# Mutating a nanobody against a BlaI/MecI/CopY family transcriptional regulator from Oscillospiraceae

Target: MPEQYFTFSKKEQELMELFWDAGTPLARGEILERAANRKTSWKPNSVHILVNSLMEKGALEVAGYYLSSRKLGRTFQPTLTLQDYRLMQVKHAVILAVEAGVSAKEIKAAVDEGLK

Starting nanobody (both chains are numbered sequentially, without an antibody scheme): QVQLVESGGGLVQAGGSLRLSCAASGSTSGPHVRGWYRQAPGKERELVAAITSDGSTFYADSVKGRFTISRDNAKNTVYLQMNSLKPEDTAVYYCNFEDWSYGLSDSGDYLYWGKGTPVTVSS

This is the structural model for those sequences.
């Protein structure tokens, strides 16, 4: 599992959500096809930039190959689940709260309230 | 910076065989794919066969069982053995190299092509 906190731009977050919703590795063309059915803030010609950025961050990885009549391409998948990502966000929120001077007791109380 | 040179094309009768070669110069280390494509007059170029750096092979349905892609790492050369040739296999055959050491490219910056070798299969 990644040990670092991922910081995603709005466009990167949208692409990660597309992958998590798909639940299967996707090639470039499949990403574009799914994006056409969604309201995204990025244009189709930006997909390579976003994929490359997420791979550099370690949030996407090559999963396999996709054969079409025109080329053999790679498929990609997230390195973490949505659940992993959400837990990471909770941990980061705790770090920020500690830095702001929130006590451990206050943090635990907030977590208990959220779990109700 | 990779240069690719195809050889082995020519005229052959239906049912015959040819072996195409694609020699690469420059670095081909790291993750990559090398492939054979073909383009007949008036048609789009299509993938025929591909071999990845990890040794996985892939074939178009139209050539499965008849064509075999292989690699000689010492010569940095990829081969396409074409058996049981049909007139429909007539095309200019191109080899390519796509470097996967970097990210995706929209412009094809890490995609290299040979000049092509013509193959004609007479009926």
């Amino acid at each position: 599992m990644p040990e670092q906190y991922f910081t995603f731009s709005k466009k990167e977050q949208e692409l990660m959500e597309l992958f998590w919703d798909a639940g299967t590795p996707l090639a470039r063309g499949e990403i574009l096809e799914r994006a056409a059915n969604r309201k995204t803030s990025w244009k189709p010609n930006s997909v390579h930039i976003l994929v490359n950025s997420l791979m550099e961050k370690g949030a996407l990885e090559v999963a396999g190959y996709y054969l079409s009549s025109r080329k053999l391409g790679r498929t990609f998948q997230p390195t973490l689940t949505l659940q992993d990502y959400r837990l990471m966000q909770v941990k980061h929120a705790v770090i920020l709260a500690v830095e702001a001077g929130v006590s451990a007791k206050e943090i635990k109380a907030a977590v208990d309230e959220g779990l109700k | 910076q990779v240069q690719l040179v195809e050889s082995g094309g020519g005229l052959v009768q239906a049912g015959g065989s040819l072996r195409l070669s694609c020699a690469a110069s420059g670095s081909t280390s790291g993750p990559h794919v090398r492939g054979w494509y073909r383009q007949a007059p008036g048609k789009e170029r299509e993938l025929v066969a591909a071999i990845t750096s990890d040794g996985s092979t892939f074939y178009a349905d139209s050539v499965k069982g008849r064509f075999t892609i292989s690699r000689d790492n010492a010569k940095n050369t990829v081969y396409l053995q074409m058996n049981s040739l049909k007139p429909e296999d007539t095309a200019v055959y191109y080899c390519n190299f796509e470097d996967w050491s970097y990210g995706l490219s929209d412009s094809g910056d890490y995609l290299y092509w040979g000049k092509g070798t013509p193959v004609t299969v007479s009926s």

All structures and binding effects here come from a prediction model, with no lab measurement behind them.

## Trial 1: G103->D

For the G103->D variant, predicted affinity falls relative to the starting design. The CDR3 glycine only brushes target N52 and R74. Aspartate adds a salt bridge to R74 and hydrogen bonds to R74 and K71, but binder L104 loses its backbone bond to target N52, and binder Y37 leaves target K71. The new bonds apparently don't pay for the disturbance, and the start remains the current lead.

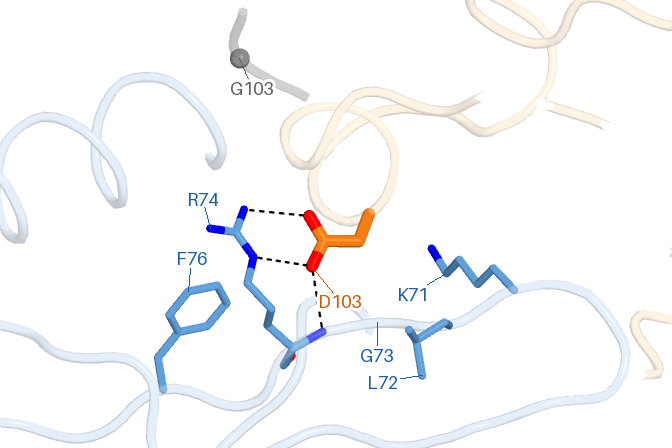
G103->D near target K71, R74 and F76, with the old side chain in gray, the new one in orange and target residues in blue. The close-ups each come from a single predicted structure, whose polar contacts are dashed; the description keeps to bonds found in a majority of the models.

## Trial 2: Y59->A and D106->L

Computed affinity following Y59->A and D106->L turns out about unchanged. CDR2 position 59 only grazes target L67 either way. In CDR3, leucine keeps the contact with target H48 but gives up the aspartate's salt bridge to target R28. That bridge looks dispensable, though the two mutations could offset each other. Neither is kept.

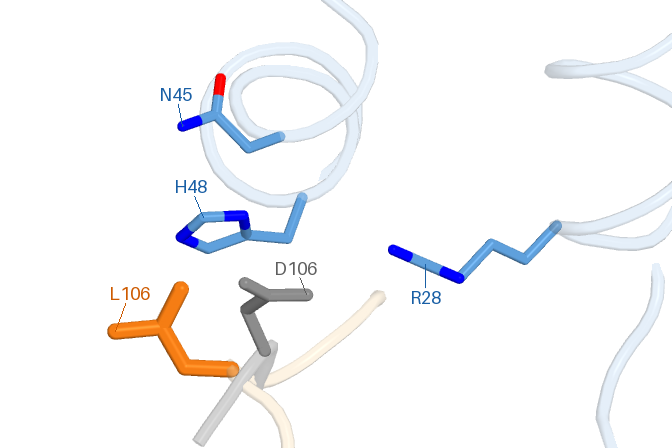
D106->L beside target R28, N45 and H48.

## Trial 3: W100->K

With W100->K, modelled binding suffers. The CDR3 tryptophan lies against target Y65 and R74, whereas lysine retains only the backbone bond to R74. The salt bridge from binder E98 to target K71 also goes. A broad ring probably suits this surface better than a flexible positive chain next to an arginine, so tryptophan stays.

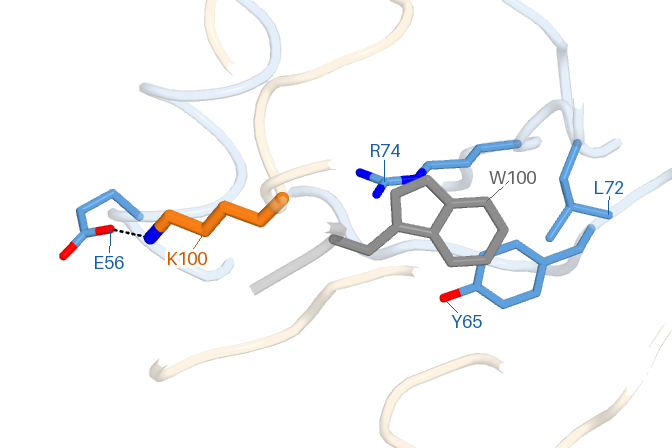
W100->K with target Y65, L72 and R74.

## Trial 4: L104->Q and S105->G

Swap in L104->Q and S105->G and the nanobody ends up a far weaker predicted binder. In CDR3, L104 nestles against target H48, V51 and F76, while S105 skims target R28. The variant cannot be placed reliably, so its contacts are unknown. A polar group on that greasy patch or a floppier loop could be responsible, and both mutations are dropped.

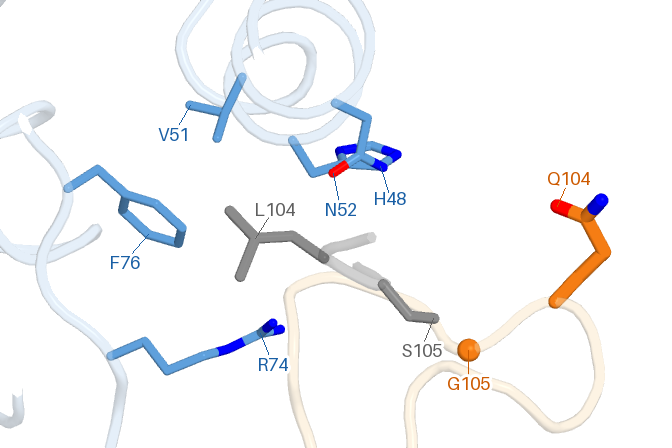
L104->Q and S105->G, overlaid on the earlier pose near target H48, V51 and F76.

## Trial 5: Y102->T and S105->P

Per the model, Y102->T with S105->P probably enhances recognition of the target. Y102 has no consistent partner, whereas threonine makes a backbone hydrogen bond to target R74. Proline only lightly touches target N52, so it may act by stiffening CDR3. The credit can't be divided, and the pair becomes the current lead.

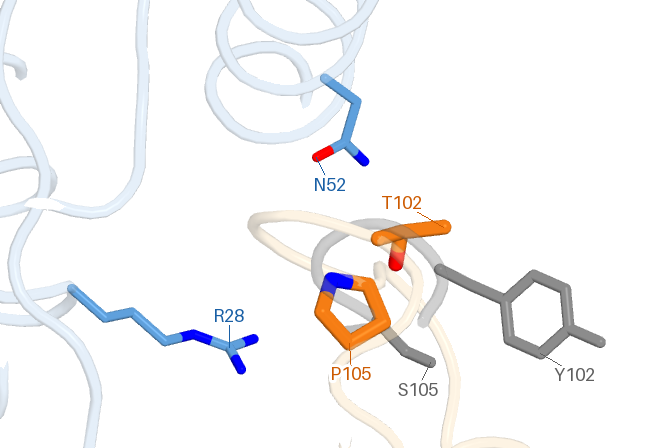
Y102->T and S105->P with target R28 and N52.

## Trial 6: F58->L

Predicted affinity for the F58->L variant drops below the current lead's. This CDR2 phenylalanine spans target Y65 and L72. Leucine reaches only L72, and binder D54 loses its hydrogen bond to Y65. The ring seems necessary to cover both strand residues, and it is retained.

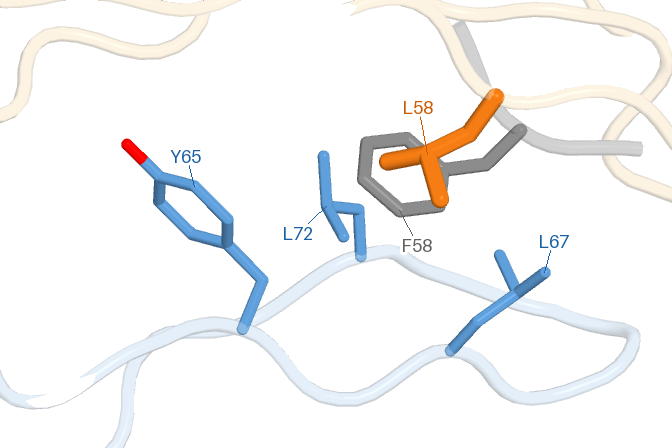
F58->L facing target Y65, L67 and L72.

## Trial 7: P105->V

Affinity following P105->V comes out lower in the model. Valine touches more of the target than proline does, resting against N45 and H48. However, binder T102 loses its backbone bond to target R74, and binder G103 loses those to N52 and R74. Proline stays, its likely value being the loop shape that allows these bonds.

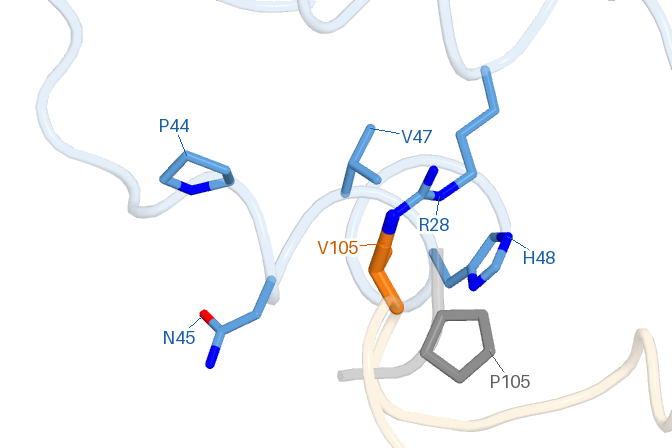
P105->V near target N45, V47 and H48.

## Trial 8: F58->T and T102->I

Under F58->T and T102->I, predicted binding suffers badly. The mutations remove the ring covering target Y65 and L72 and alter the residue whose backbone bonds to target R74. No trustworthy pose emerges. Trial 6 makes the missing ring a suspect, but isoleucine is not tested alone. Both are discarded.

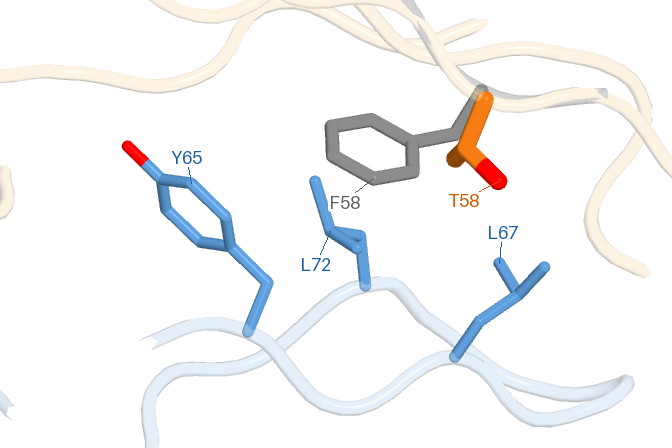
F58->T, overlaid on the earlier pose beside target Y65, L67 and L72.

## Trial 9: G103->L

Put in G103->L and the nanobody is expected to bind more weakly. In the current lead, the glycine backbone bonds to target N52 and R74. Leucine loses these bonds and merely grazes N52, R74 and F76, while binder T102 also lets go of R74. The side chain is probably too large for the loop to sit close, and it is not kept.

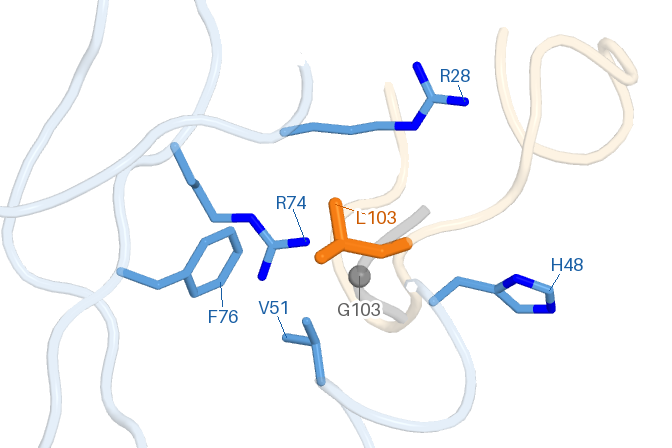
G103->L among target V51, R74 and F76.

## Trial 10: D54->M

According to the model, D54->M probably leaves recognition intact. The CDR2 aspartate hydrogen-bonds to target Y65, and methionine finds no lasting contact. That bond evidently contributes little, which suggests that lost ring packing is the real cost in trial 6. The current lead stands.

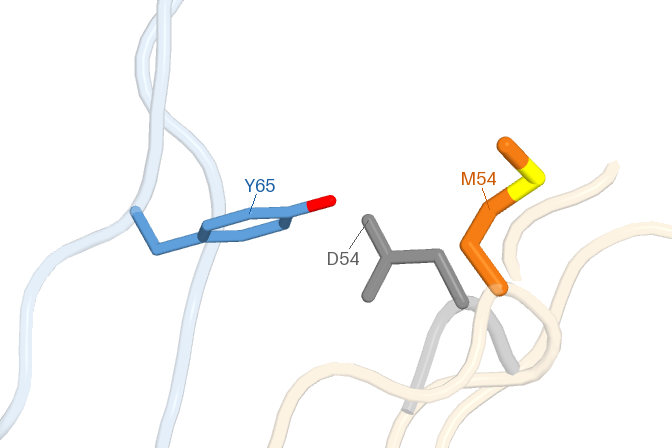
D54->M next to target Y65.

## Trial 11: E98->D and G103->F

For the E98->D and G103->F variant, computed affinity falls sharply. The shorter acid at CDR3 position 98 no longer forms the salt bridge to target K71. Phenylalanine leans on target R28 and H48 and keeps the backbone bond to N52, but the bond to R74 goes, as does binder L104's to N52. Lost reach and added bulk may both hurt, and neither is carried forward.

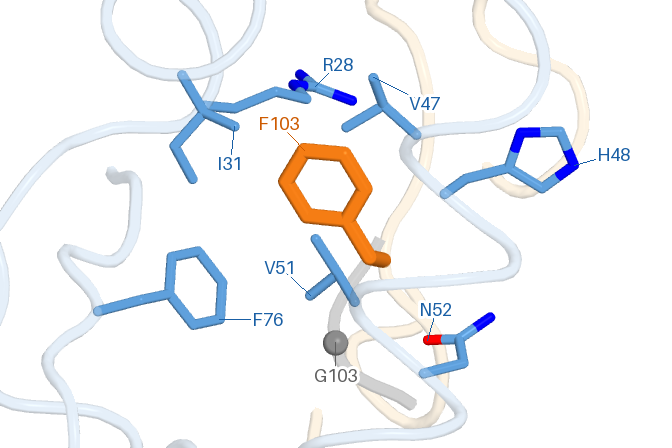
G103->F with target R28, H48 and N52.

## Trial 12: P105->L

Predicted affinity after P105->L turns out lower. Leucine contacts target R28, H48, V51 and F76, far more than proline does, but the whole nanobody shifts. Binder framework residue L47 loses its backbone pairing with target S69 and its contact with K71, and binder A50 leaves target L72. Gains on the helices seem to come at the expense of the strands, so proline remains.

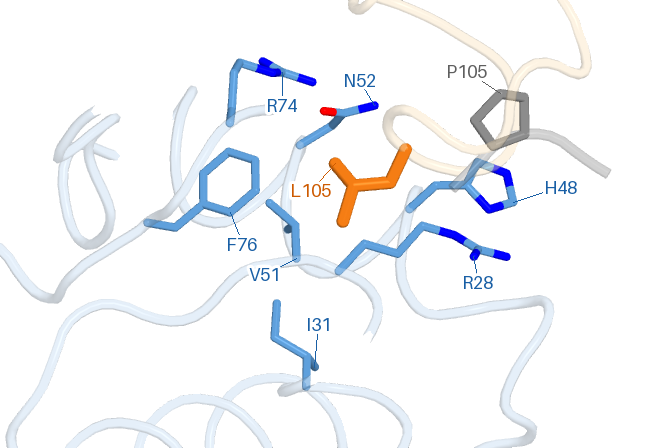
P105->L among target R28, H48, V51 and F76.

## Trial 13: G103->P

As for G103->P, modelled binding is essentially unaffected. Proline trades the glycine's backbone bonds to target N52 and R74 for nonpolar contact with target M55 and F76. Its compact ring fits, but it has no amide hydrogen to donate, and the exchange looks even. The current lead is unchanged.

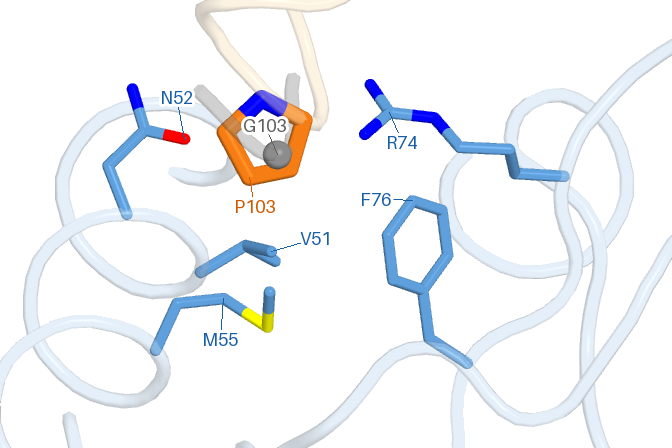
G103->P beside target N52, M55, R74 and F76.

## Trial 14: L104->P

Swap in L104->P and you get a weaker predicted binder. Leucine sits against target R28, H48, V51 and F76 and makes a backbone bond to N52, while proline just skims H48. The pose moves, and binder W100 and T102 lose their backbone bonds to target R74. Leucine appears to anchor the loop, and it stays.

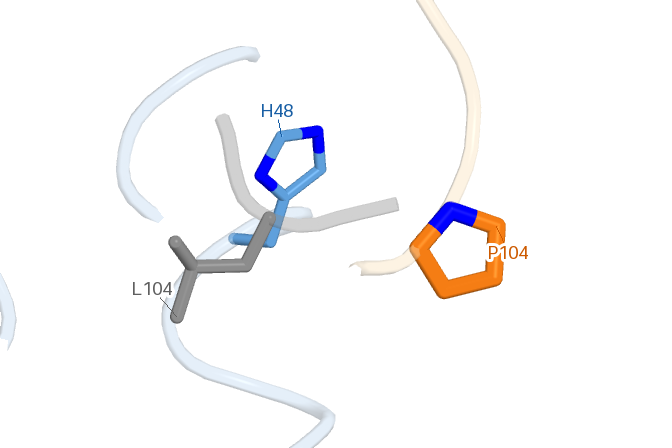
L104->P near target H48.

## Trial 15: V33->I

Per the model, V33->I probably impairs recognition severely. This CDR1 valine is only just within reach of target L72. Isoleucine presses against it, but binder W100 loses contact with target L72 and G73, and the salt bridge from binder E98 to target K71 breaks. One extra carbon may be enough to crowd out these neighbors, so valine is kept.

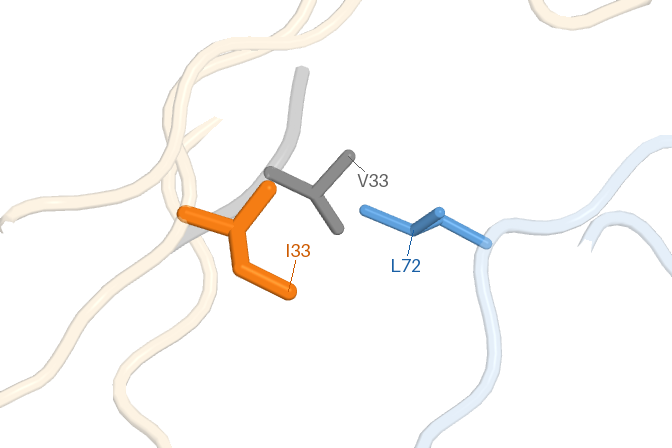
V33->I next to target L72.

## Trial 16: S56->D

For the S56->D variant, predicted affinity stays about level. The CDR2 serine has no regular partner. Aspartate hydrogen-bonds to target Y65, but binder D54 stops doing so. The bond just changes hands, and the mutation is not adopted.

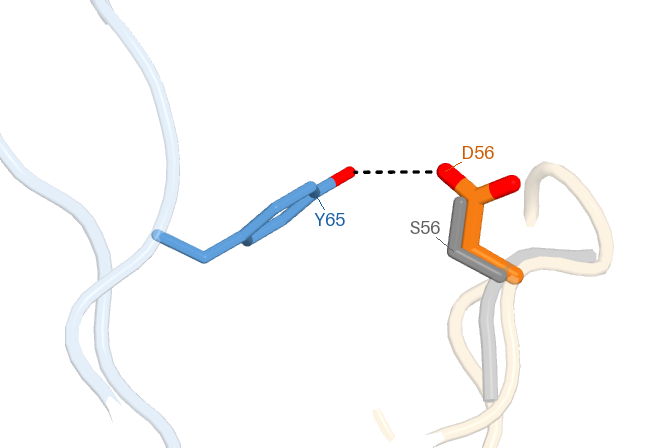
S56->D beside target Y65.

## Trial 17: G103->A

Computed affinity following G103->A turns out higher. Alanine reaches target M55 and F76, as proline does, yet keeps the backbone bond to N52. Its bond to R74 goes, and binder L104 leaves F76. A methyl group seems to add packing without the disruption seen with aspartate or leucine. This becomes the current lead.

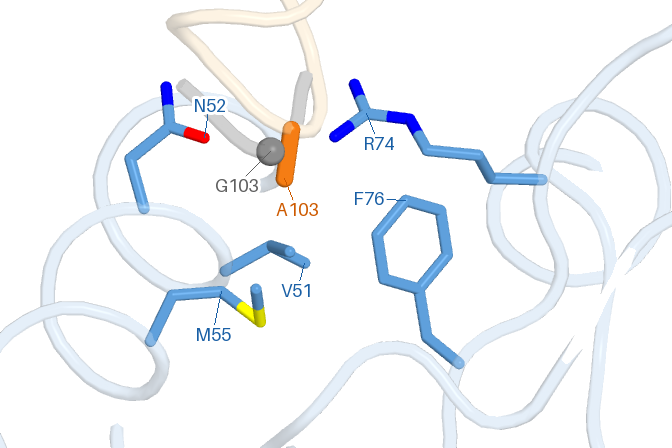
G103->A with target N52, M55 and F76.

## Trial 18: T102->L

With T102->L, predicted binding improves. Leucine preserves the backbone bond to target R74 and adds side-chain contact with target N52, while binder L47 gains contact with target L67. The longer side chain probably covers helix surface that threonine cannot reach. The mutation is kept.

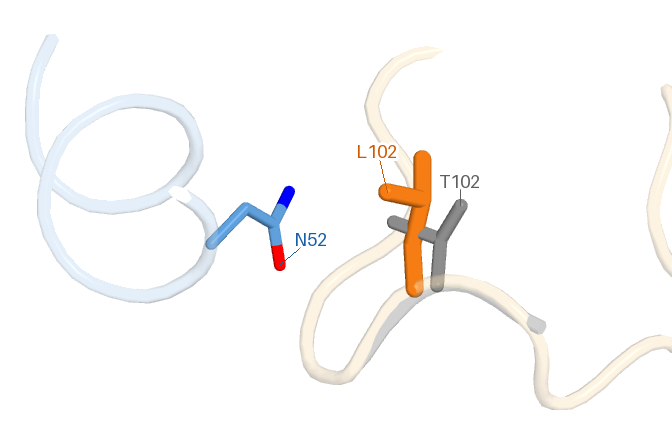
T102->L beside target N52.

## The resulting design

The best design overall carries Y102->L, G103->A and S105->P. It is predicted to bind far better than the start, with moderate confidence in the modelled interface.

Final sequence: QVQLVESGGGLVQAGGSLRLSCAASGSTSGPHVRGWYRQAPGKERELVAAITSDGSTFYADSVKGRFTISRDNAKNTVYLQMNSLKPEDTAVYYCNFEDWSLALPDSGDYLYWGKGTPVTVSS

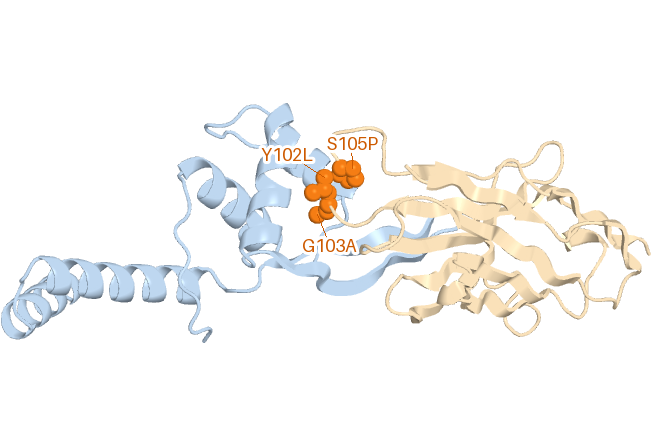
The final complex, with the target in pale blue, the nanobody in pale orange and the side chains that differ from the start as orange spheres.

## What this target wants from a binder

Along the target's strands, the predictions favor aromatic binder residues, F58 and W100, covering target Y65 and L72, with V33 no larger than it is. Binder E98 pairs with target K71, and that bridge is missing in several weaker variants. Framework E44 and L47 engage target R70 and S69, though neither is mutated here.

Toward the helices, the predictions favor a CDR3 whose backbone bonds to target N52 and R74. That means leucine at 102, a small alanine at 103 facing target M55 and F76, leucine at 104 against target V47, H48 and V51, and proline at 105, probably for shape. The polar contacts of binder D54 and D106 appear to matter little.

The model disfavors leucine or aspartate at 103, proline at 104, valine or leucine at 105, and losing either aromatic ring. Be wary of any new contact that displaces the loop's backbone bonds or the grip on the strands.